Mutating an antibody Fv against an Ilyobacter acetyltransferase

The target was [ribosomal protein bS18]-alanine N-acetyltransferase from Ilyobacter, possibly a single domain of it: MQIIQGMDTDNIEELYQLEKKYFPGNYYSRDSLFKMLENSRYYFWGVWKKERLIGYVILLDSIDIFEIIKIAVNTSCRNQGIGEKMLRTILQNVEKNIHLEVRESNLAAIKLYEKMGFKNLFKRKDYYGDTGEDALVMALSKQ

The starting Fv, numbered sequentially along each chain, was: VH: QVQLVQSGAEVKKPGSSVKVSCKVSGGSFNDYSVNWVRQAPGQGLEWMGRIVIMFDKTNYAQKFQGRVTITADESTSTAYMELSSLRSEDTAVYYCARKGPYRLEMIWGQGTMVTVSS VL: DIQMTQSPSSLSASVGDRVTITCQASQDVRRFFNWYQHKPGKAPNLLISDASLLNTGVPSRFSGSGSGTHFTFTISSLQPEDIATYYCQHYFPAYPSTFGQGTKLEIK

Folding the sequences together gives this model.
């Protein structure tokens, strides 16, 4: 049974461990997560299975839009629709257009975003510092 | 099971200070904030402040800013709330509280009665 | 600080009645919002987290809804053991938490 709820600074250690696991070359430190969680423009949602955090989303309120900064699902829980469930919950709880950037090679994530109604806008060349890979910018209109 | 055990009741004079302790046992100390809430006789609940122990970071309600100090001692797994310049209106039961191991669970201390009498 | 205004301040109802309590925040707190039950001589009891999530062991007759600035707490069929004072609370990130003034619920 999955539970989706907001996160706060009491969730930093679990969140940090997932950050390191899923973004080994590009994870936030505990201090960075603390500063983000203390900033009212950041929204953190987690997905728990029993007592274990198995996925999360970091959303930034950029005034005119929301930006998905990070989204992760535990690999042992992939193909259970958890990513889709998280996105649906976010979409029901936000009232602005949503933008995201995704590695062009991440075909699974792109397929999920398209299924949720995100559309391709443009690319950012050489966006990811670790690989030099392009980012695909996608957006969902709430209108 | 996580338990929060508070120090005993105190009687104080106006203008003095009180320091209430809250010992956490049966679980992680550093990973959770400790909140302090009070209730004066016949009044509602008042959130006083919290400490995010991992970062030694405090937040205080504006009403108590300048009079309240919340600290934590990792070596004894004990949080403290000190309220200075006591007034009769500070007569209340003081509680510490934090999240339990279940994400939808709150664990409260037993409460500490502080009486401020002239 | 974010002000929480609770309505009504007191309420008297019969067993089996539907009871509704509202709470308004002075600014948007999204879903960082709780409901507590407090009975004399006991610690406060968290009933509802994140505006609508029932806490562990809370009967299904209790519910909450809302987001932003307007929140509602409902008891669908009042029971004798529900005599208590009920409090809303926000815990919006980076702001000091605050409680509403409370609603004292009594049974006729």
């Amino acid at each position: 049974m999955q539970i989706i709820q907001g996160m706060d600074t009491d969730n930093i250690e679990e969140l940090y461990q997932l950050e390191k696991k899923y973004f080994p070359g590009n994870y936030y430190s505990r201090d960075s997560l603390f500063k983000m969680l203390e900033n009212s423009r950041y929204y953190f949602w987690g997905v728990w299975k029993k007592e274990r955090l198995i996925g999360y989303v970091i959303l930034l309120d950029s005034i005119d839009i929301f930006e998905i900064i990070k989204i992760a699902v535990n690999t042992s829980c992939r193909n259970q629709g958890i990513g889709e469930k998280m996105l649906r919950t976010i979409l029901q709880n936000v009232e602005k257009n949503i933008h995201l950037e995704v590695r062009e090679s991440n075909l699974a994530a792109i397929k999920l975003y398209e299924k949720m109604g995100f559309k391709n806008l443009f690319k950012r060349k050489d966006y990811y510092g670790d690989t030099g890979e392009d980012a695909l910018v996608m957006a969902l209109s709430k209108q | 099971q996580v338990q929060l055990v508070q120090s005993g009741a105190e009687v104080k004079k106006p203008g003095s200070s009180v320091k209430v302790s809250c010992k956490v046992s049966g679980g992680s100390f550093n990973d959770y904030s400790v909140n302090w809430v009070r209730q004066a006789p016949g009044q509602g609940l008042e959130w006083m402040g919290r400490i995010v122990i991992m970062f030694d970071k405090t937040n205080y309600a504006q009403k108590f800013q300048g009079r309240v100090t919340i600290t934590a001692d990792e070596s004894t797994s004990t949080a403290y709330m000190e309220l200075s310049s006591l007034r009769s209106e500070d007569t209340a039961v003081y509680y510490c509280a934090r999240k339990g191991p279940y994400r939808l669970e709150m664990i409260w201390g037993q409460g500490t009665m502080v009486t401020v009498s002239s | 600080d974010i002000q929480m205004t609770q309505s009504p301040s007191s309420l008297s109802a019969s067993v089996g009645d539907r009871v509704t309590i509202t709470c308004q925040a002075s600014q948007d707190v999204r879903r960082f919002f709780n409901w507590y039950q407090h009975k004399p001589g006991k610690a406060p009891n968290l009933l509802i987290s994140d505006a609508s999530l029932l806490n562990t062991g809370v009967p299904s007759r209790f519910s909450g809804s809302g987001s932003g600035t307007h929140f509602t707490f409902t008891i669908s069929s009042l029971q004798p053991e529900d005599i208590a004072t009920y409090y809303c609370q926000h815990y919006f990130p980076a702001y000091p938490s605050t409680f509403g003034q409370g609603t004292k619920l009594e049974i006729k």

All structures and changes in binding described here came from computation, and none was measured.

Round 1 tested heavy-chain Y32S, which was predicted to be strongly unfavorable for binding. In CDR-H1 of the starting design, Tyr32 had rested against Asp10 in a target helix. With serine there, the complex could not be modelled reliably. The small side chain presumably could not replace the broad surface that the ring had offered Asp10. The starting design remained the parent sequence.

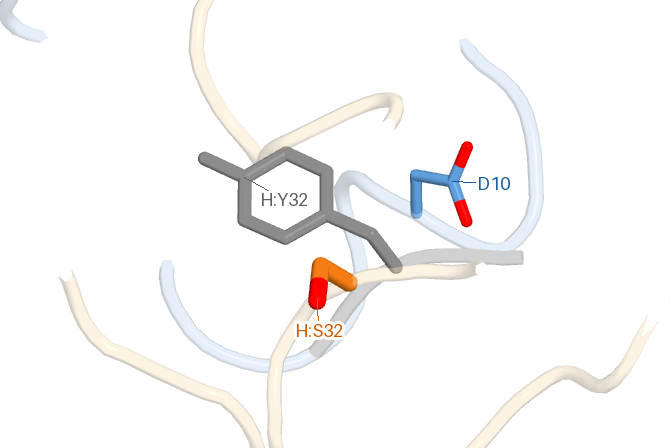
Heavy-chain Y32S beside target Asp10, with the old side chain in gray, the new one in orange and the target in blue. The close-ups each come from a single predicted structure, whose polar contacts are dashed; the text goes by what most predictions agree on, which may be fewer bonds.

Round 2 made heavy-chain F55I, and the direction of predicted binding was steeply downward. Phe55, in CDR-H2, had lain across a helical patch formed by target Ile12, Arg30, Asp31 and Phe34. The isoleucine variant had no dependable placement on the target and was dropped. Isoleucine is also hydrophobic, but it is shorter and branched, which suggested that this patch needed the reach and flat face of a ring.

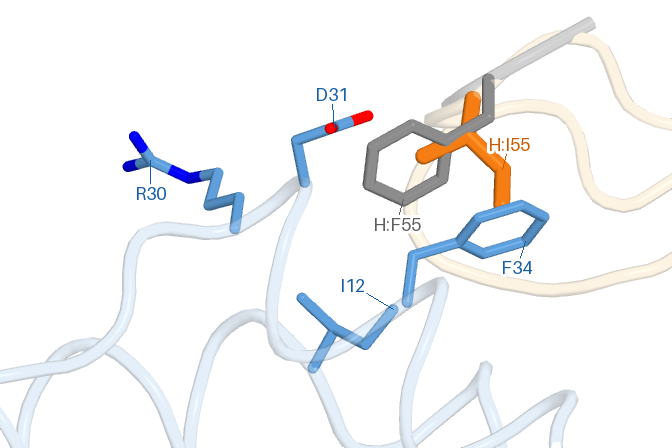
Heavy-chain F55I with target Ile12, Arg30, Asp31 and Phe34, the variant laid onto the earlier design's pose.

In round 3, heavy-chain F55Y probably left the Fv binding more tightly, according to the prediction. Tyrosine kept the ring contacts with target Ile12, Arg30 and Phe34, gave up the one with Asp31, and added a hydrogen bond to the backbone of Arg30. Elsewhere, heavy-chain Lys99 gained a salt bridge to target Asp10. A ring with a polar tip seemed to suit a patch that mixed hydrophobic side chains with accessible backbone. This variant became the parent sequence.

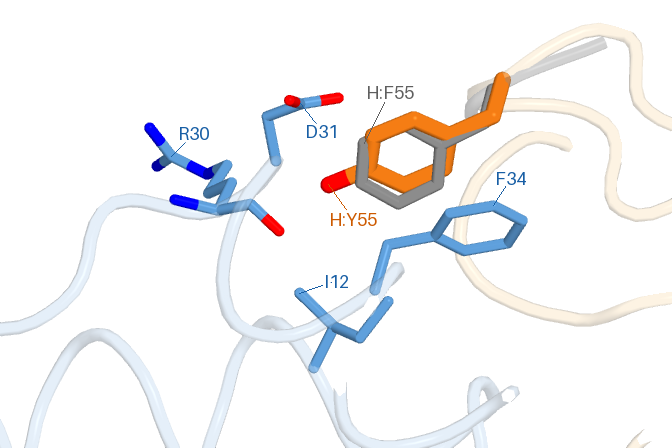
Heavy-chain F55Y with target Ile12, Arg30, Asp31 and Phe34.

Round 4 introduced heavy-chain Y102R, and relative to the parent sequence, computed binding persisted about unchanged. Tyr102 in CDR-H3 had leaned on Glu51 in a target loop, whereas arginine only grazed it. A positive charge near a glutamate might have formed a salt bridge, but none appeared. The position seemed to contribute little with either residue, and the mutation was not kept.

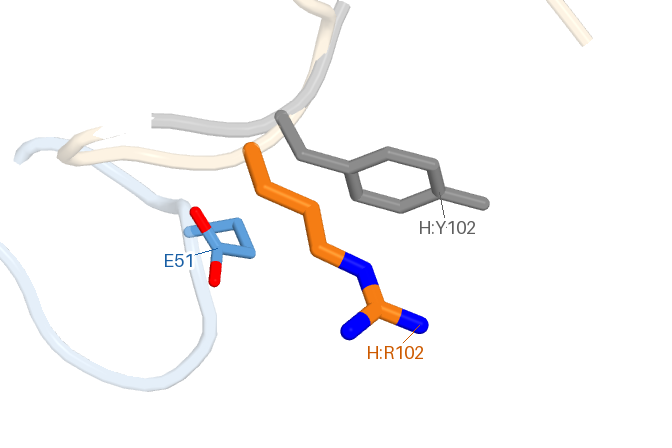
Heavy-chain Y102R near target Glu51.

In round 5, with light-chain D50I, predicted engagement of the target waned sharply. Asp50 in CDR-L2 had sat against Gln5 on a target strand. Isoleucine met target Gly6 and Trp45 instead, and the Fv shifted. Light-chain Arg31 gained a hydrogen bond to the backbone of target Asn93, and light-chain Phe32 reached target Ser40 and Tyr43. However, heavy-chain Val52 lost target Phe34, Tyr55 lost its packing against target Arg30, and Lys99 lost its salt bridge to target Asp10. The new light-chain contacts apparently came at too great a cost to the heavy chain, and Asp50 stayed.

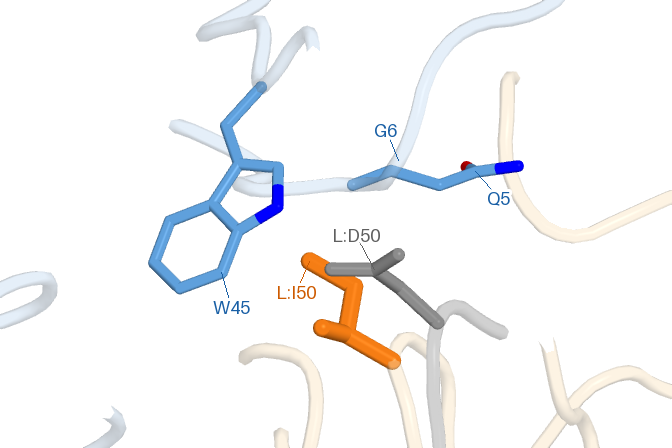
Light-chain D50I with target Gln5, Gly6 and Trp45, the old binder laid onto the new pose.

Round 6 tried heavy-chain G100S, a strongly unfavorable mutation in the calculation. Gly100 in CDR-H3 had made no persistent contact with the target, yet the serine variant yielded no trustworthy complex, so contacts did not explain the result. Glycine allows backbone angles that other residues disfavor and fits where a side chain cannot, and the loop may have depended on either property. Gly100 was retained.

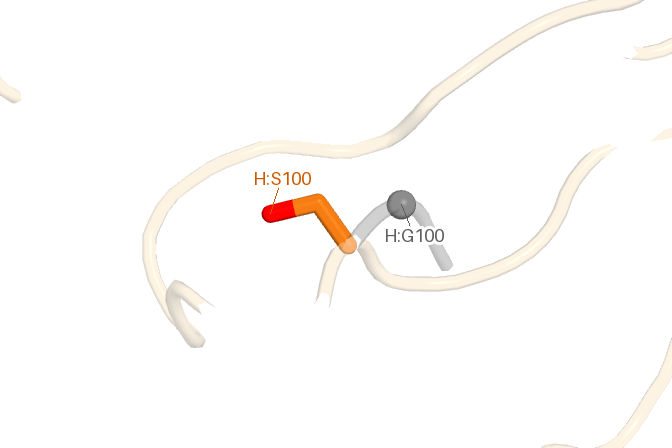
Heavy-chain G100S, with no target residue close enough to be drawn.

Round 7 combined heavy-chain R50D and R103Y, and modelled binding went far downward. In the parent sequence, Arg50 of CDR-H2 had formed a salt bridge with target Glu38. Arg103 of CDR-H3 had formed one with target Glu14, lain against target Trp48 and hydrogen-bonded through its backbone to target Glu51. The double mutant could not be placed with confidence. Removing positive charges and adding a negative one plausibly worked against this acidic surface, though the effects of the mutations could not be separated. Neither was kept.

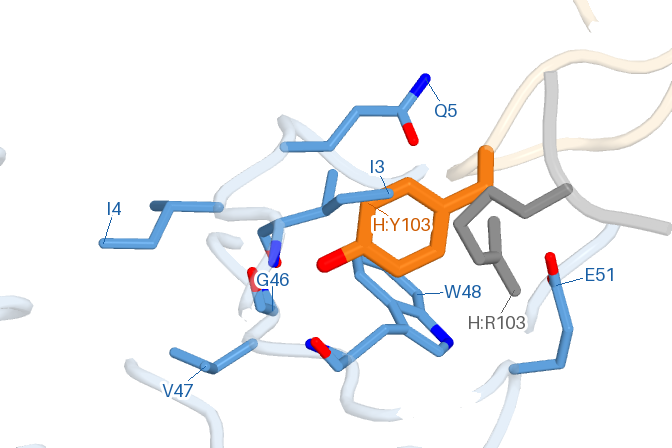
Heavy-chain R103Y with target Ile3, Ile4, Gln5, Trp48 and Glu51 among the residues drawn, the variant laid onto the earlier design's pose.

Round 8 paired heavy-chain I53P with Y102R, which the model indicated would probably leave the Fv binding more tightly. Neither isoleucine nor proline at position 53 in CDR-H2 held a lasting target contact, and Arg102 again only brushed target Glu51. Light-chain Phe32 gained contacts with target Gly6 and Met7, and light-chain Pro93 moved from target Glu38 to Asp8. Heavy-chain Tyr55 lost its hydrogen bond to target Arg30.

Contacts at the mutated sites did not account for the gain. Since Y102R alone had been about neutral, proline may have helped by restricting the shape of CDR-H2, but it was never tested alone and the pair may have acted together. Both mutations entered the parent sequence.

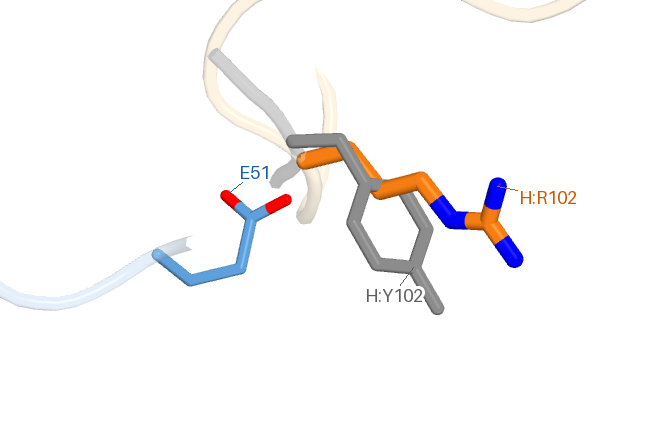
Heavy-chain Y102R, one of this round's mutations, near target Glu51.

Round 9 made light-chain R30V, and against the new parent sequence, predicted binding deteriorated greatly. This CDR-L1 arginine had hydrogen-bonded to the backbone of target Ser40 and Tyr42, where a loop runs into a strand, while resting on target Tyr43. Valine kept Tyr43 and reached target Trp45, but its side chain could make no hydrogen bonds. Light-chain Arg31, Phe92 and Tyr95 picked up contacts, while light-chain Phe32 and Pro93 lost theirs with target Met7 and Asp8. Hydrophobic contact seemed a poor substitute for the backbone bonds, and the mutation was discarded.

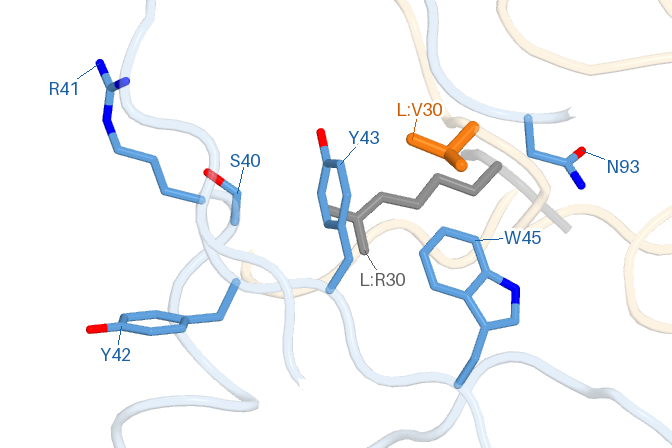
Light-chain R30V with target Ser40, Arg41, Tyr42, Tyr43, Trp45 and Asn93.

With light-chain R30F in round 10, computed engagement of the target waned markedly. The ring lay against target Tyr43 and Phe66, but the hydrogen bonds to the target backbone at Ser40 and Tyr42 were again absent. Light-chain Arg31 and Tyr95 gained contacts with target Asn93 and Ser40, respectively, and light-chain Asp50 bonded to the backbone of target Gly6. These did not compensate, which suggested that small size had not been valine's only shortcoming. The arginine stayed.

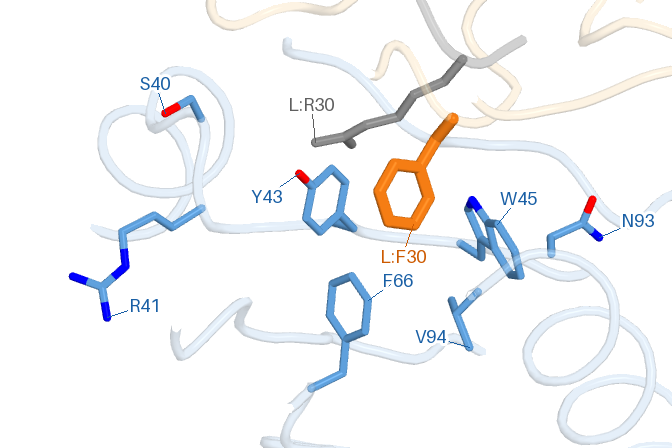
Light-chain R30F with target Ser40, Arg41, Tyr43, Trp45, Phe66, Asn93 and Val94.

Round 11 joined heavy-chain Y32E and K99R, a pair predicted to be highly unfavorable. Tyr32 and the CDR-H3 residue Lys99 had both pressed against target Asp10, with Lys99 forming salt bridges to it and to target Asp8. No reliable complex emerged for the variant. Glutamate removed the ring, as serine had in round 1, and may also have been repelled by the aspartates. Arginine kept the charge of lysine in a bulkier form, and its own effect remained unknown. The parent sequence was unchanged.

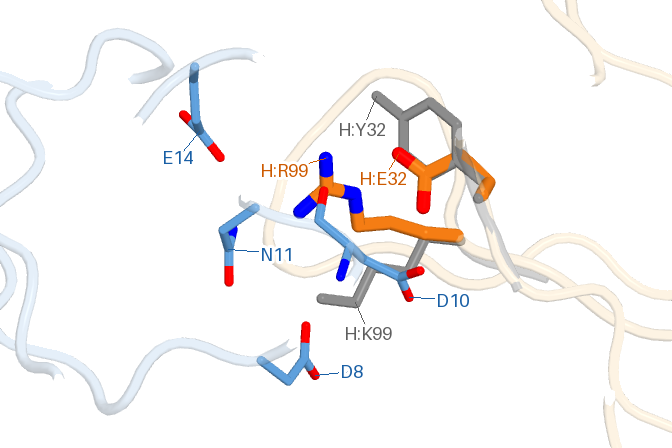
Heavy-chain Y32E and K99R with target Asp8, Asp10, Asn11 and Glu14, the variant laid onto the earlier design's pose.

Round 12 tested light-chain R30Y, and expected binding moved a long way downward. Tyrosine contacted target Tyr43 and Phe66 and hydrogen-bonded to target Asp61, with the same gains elsewhere as in round 10. Like valine and phenylalanine, it lacked arginine's positive charge and its bonds to the backbone of target Ser40 and Tyr42. That shared loss was the likeliest explanation for all three results, and a hydrogen bond to a different partner did not make up for it. The mutation was set aside.

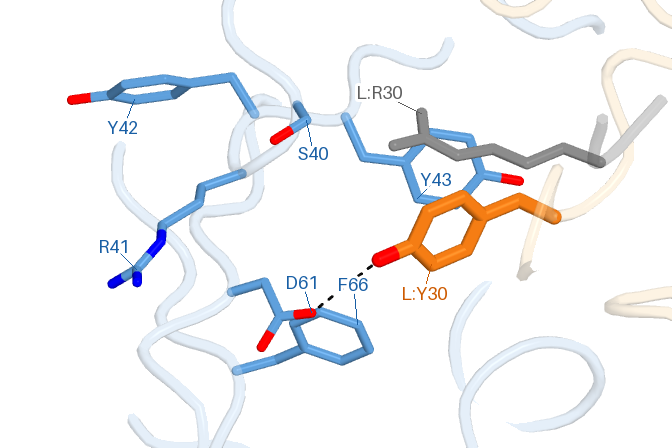
Light-chain R30Y with target Ser40, Arg41, Tyr42, Tyr43, Asp61 and Phe66.

In round 13, heavy-chain K57Y was predicted to leave the Fv holding the target more tightly. Lys57 in CDR-H2 had touched target Phe34 and formed a salt bridge with target Glu38. Tyrosine lay against both of these helix residues and hydrogen-bonded to Glu38. Heavy-chain Arg50 regained its salt bridge to Glu38, heavy-chain Leu104 reached target Ile3, and light-chain Arg30 formed a salt bridge with target Asp61. The light-chain contacts gained in round 8 disappeared. Tyrosine probably covered the helix better while Arg50 took over the charge pairing. This variant became the parent sequence.

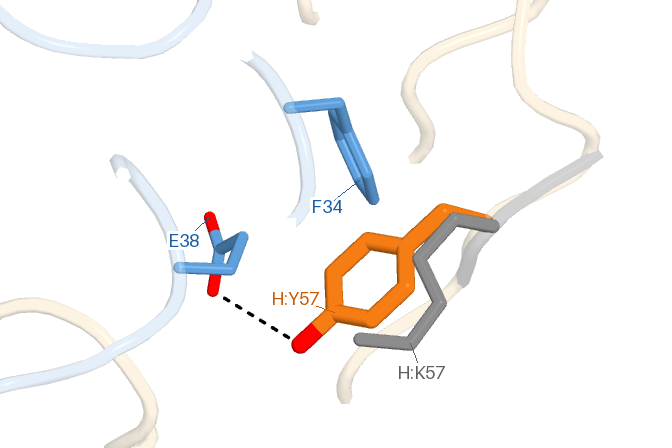
Heavy-chain K57Y with target Phe34 and Glu38.

Round 14 introduced light-chain A94Y, and relative to the parent sequence, modelled binding stayed about the same. Ala94 in CDR-L3 had hydrogen-bonded to target Glu38 through its own backbone, and tyrosine did likewise without adding a contact. A backbone interaction need not depend on the side chain, which probably explained the tolerance. The mutation was not carried forward.

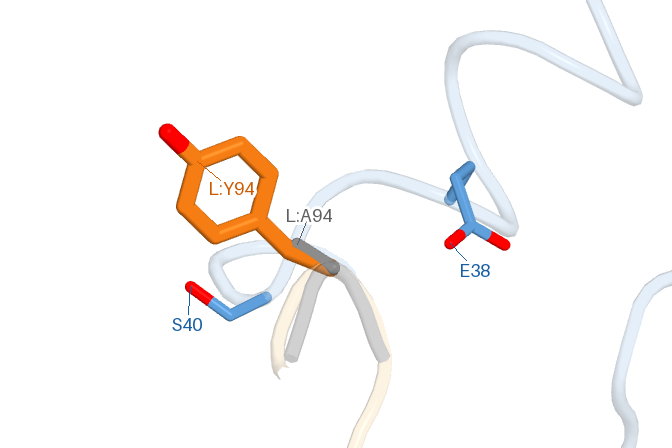
Light-chain A94Y with target Glu38 and Ser40.

The best design overall came from round 13 and carried heavy-chain I53P, F55Y, K57Y and Y102R. Its interface was modelled with confidence, and it was predicted to bind far better than the starting Fv.

Its sequence was: VH: QVQLVQSGAEVKKPGSSVKVSCKVSGGSFNDYSVNWVRQAPGQGLEWMGRIVPMYDYTNYAQKFQGRVTITADESTSTAYMELSSLRSEDTAVYYCARKGPRRLEMIWGQGTMVTVSS VL: DIQMTQSPSSLSASVGDRVTITCQASQDVRRFFNWYQHKPGKAPNLLISDASLLNTGVPSRFSGSGSGTHFTFTISSLQPEDIATYYCQHYFPAYPSTFGQGTKLEIK

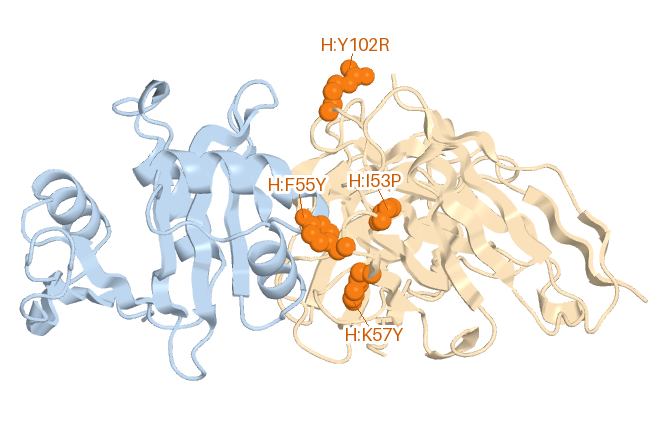
The whole final complex, with the target in pale blue, the binder in pale orange and the side chains that differ from the start as orange spheres.

Taken together, the predictions favored tyrosines at heavy-chain positions 55 and 57, covering target Ile12, Phe34 and Glu38, and a ring at heavy-chain position 32 against target Asp10. The favored designs kept heavy-chain Lys99 by target Asp8 and Asp10, Arg50 by Glu38, and Arg103 by Gln5, Trp48 and Glu51, although these three were only ever changed in pairs of mutations. On the light chain, the predictions favored Arg30, which combined bonds to the target backbone at Ser40 and Tyr42 with a salt bridge to Asp61, and Asp50 beside target Gln5. Away from direct contact they favored heavy-chain Gly100 and, alongside Arg102, Pro53. Heavy-chain position 102 and light-chain position 94 tolerated the substitutions tried. The predictions argued against removing the rings at heavy-chain positions 32 and 55, putting acidic residues opposite the target's acidic patches, and trading the polar side chains at light-chain positions 30 and 50 for hydrophobic or aromatic packing.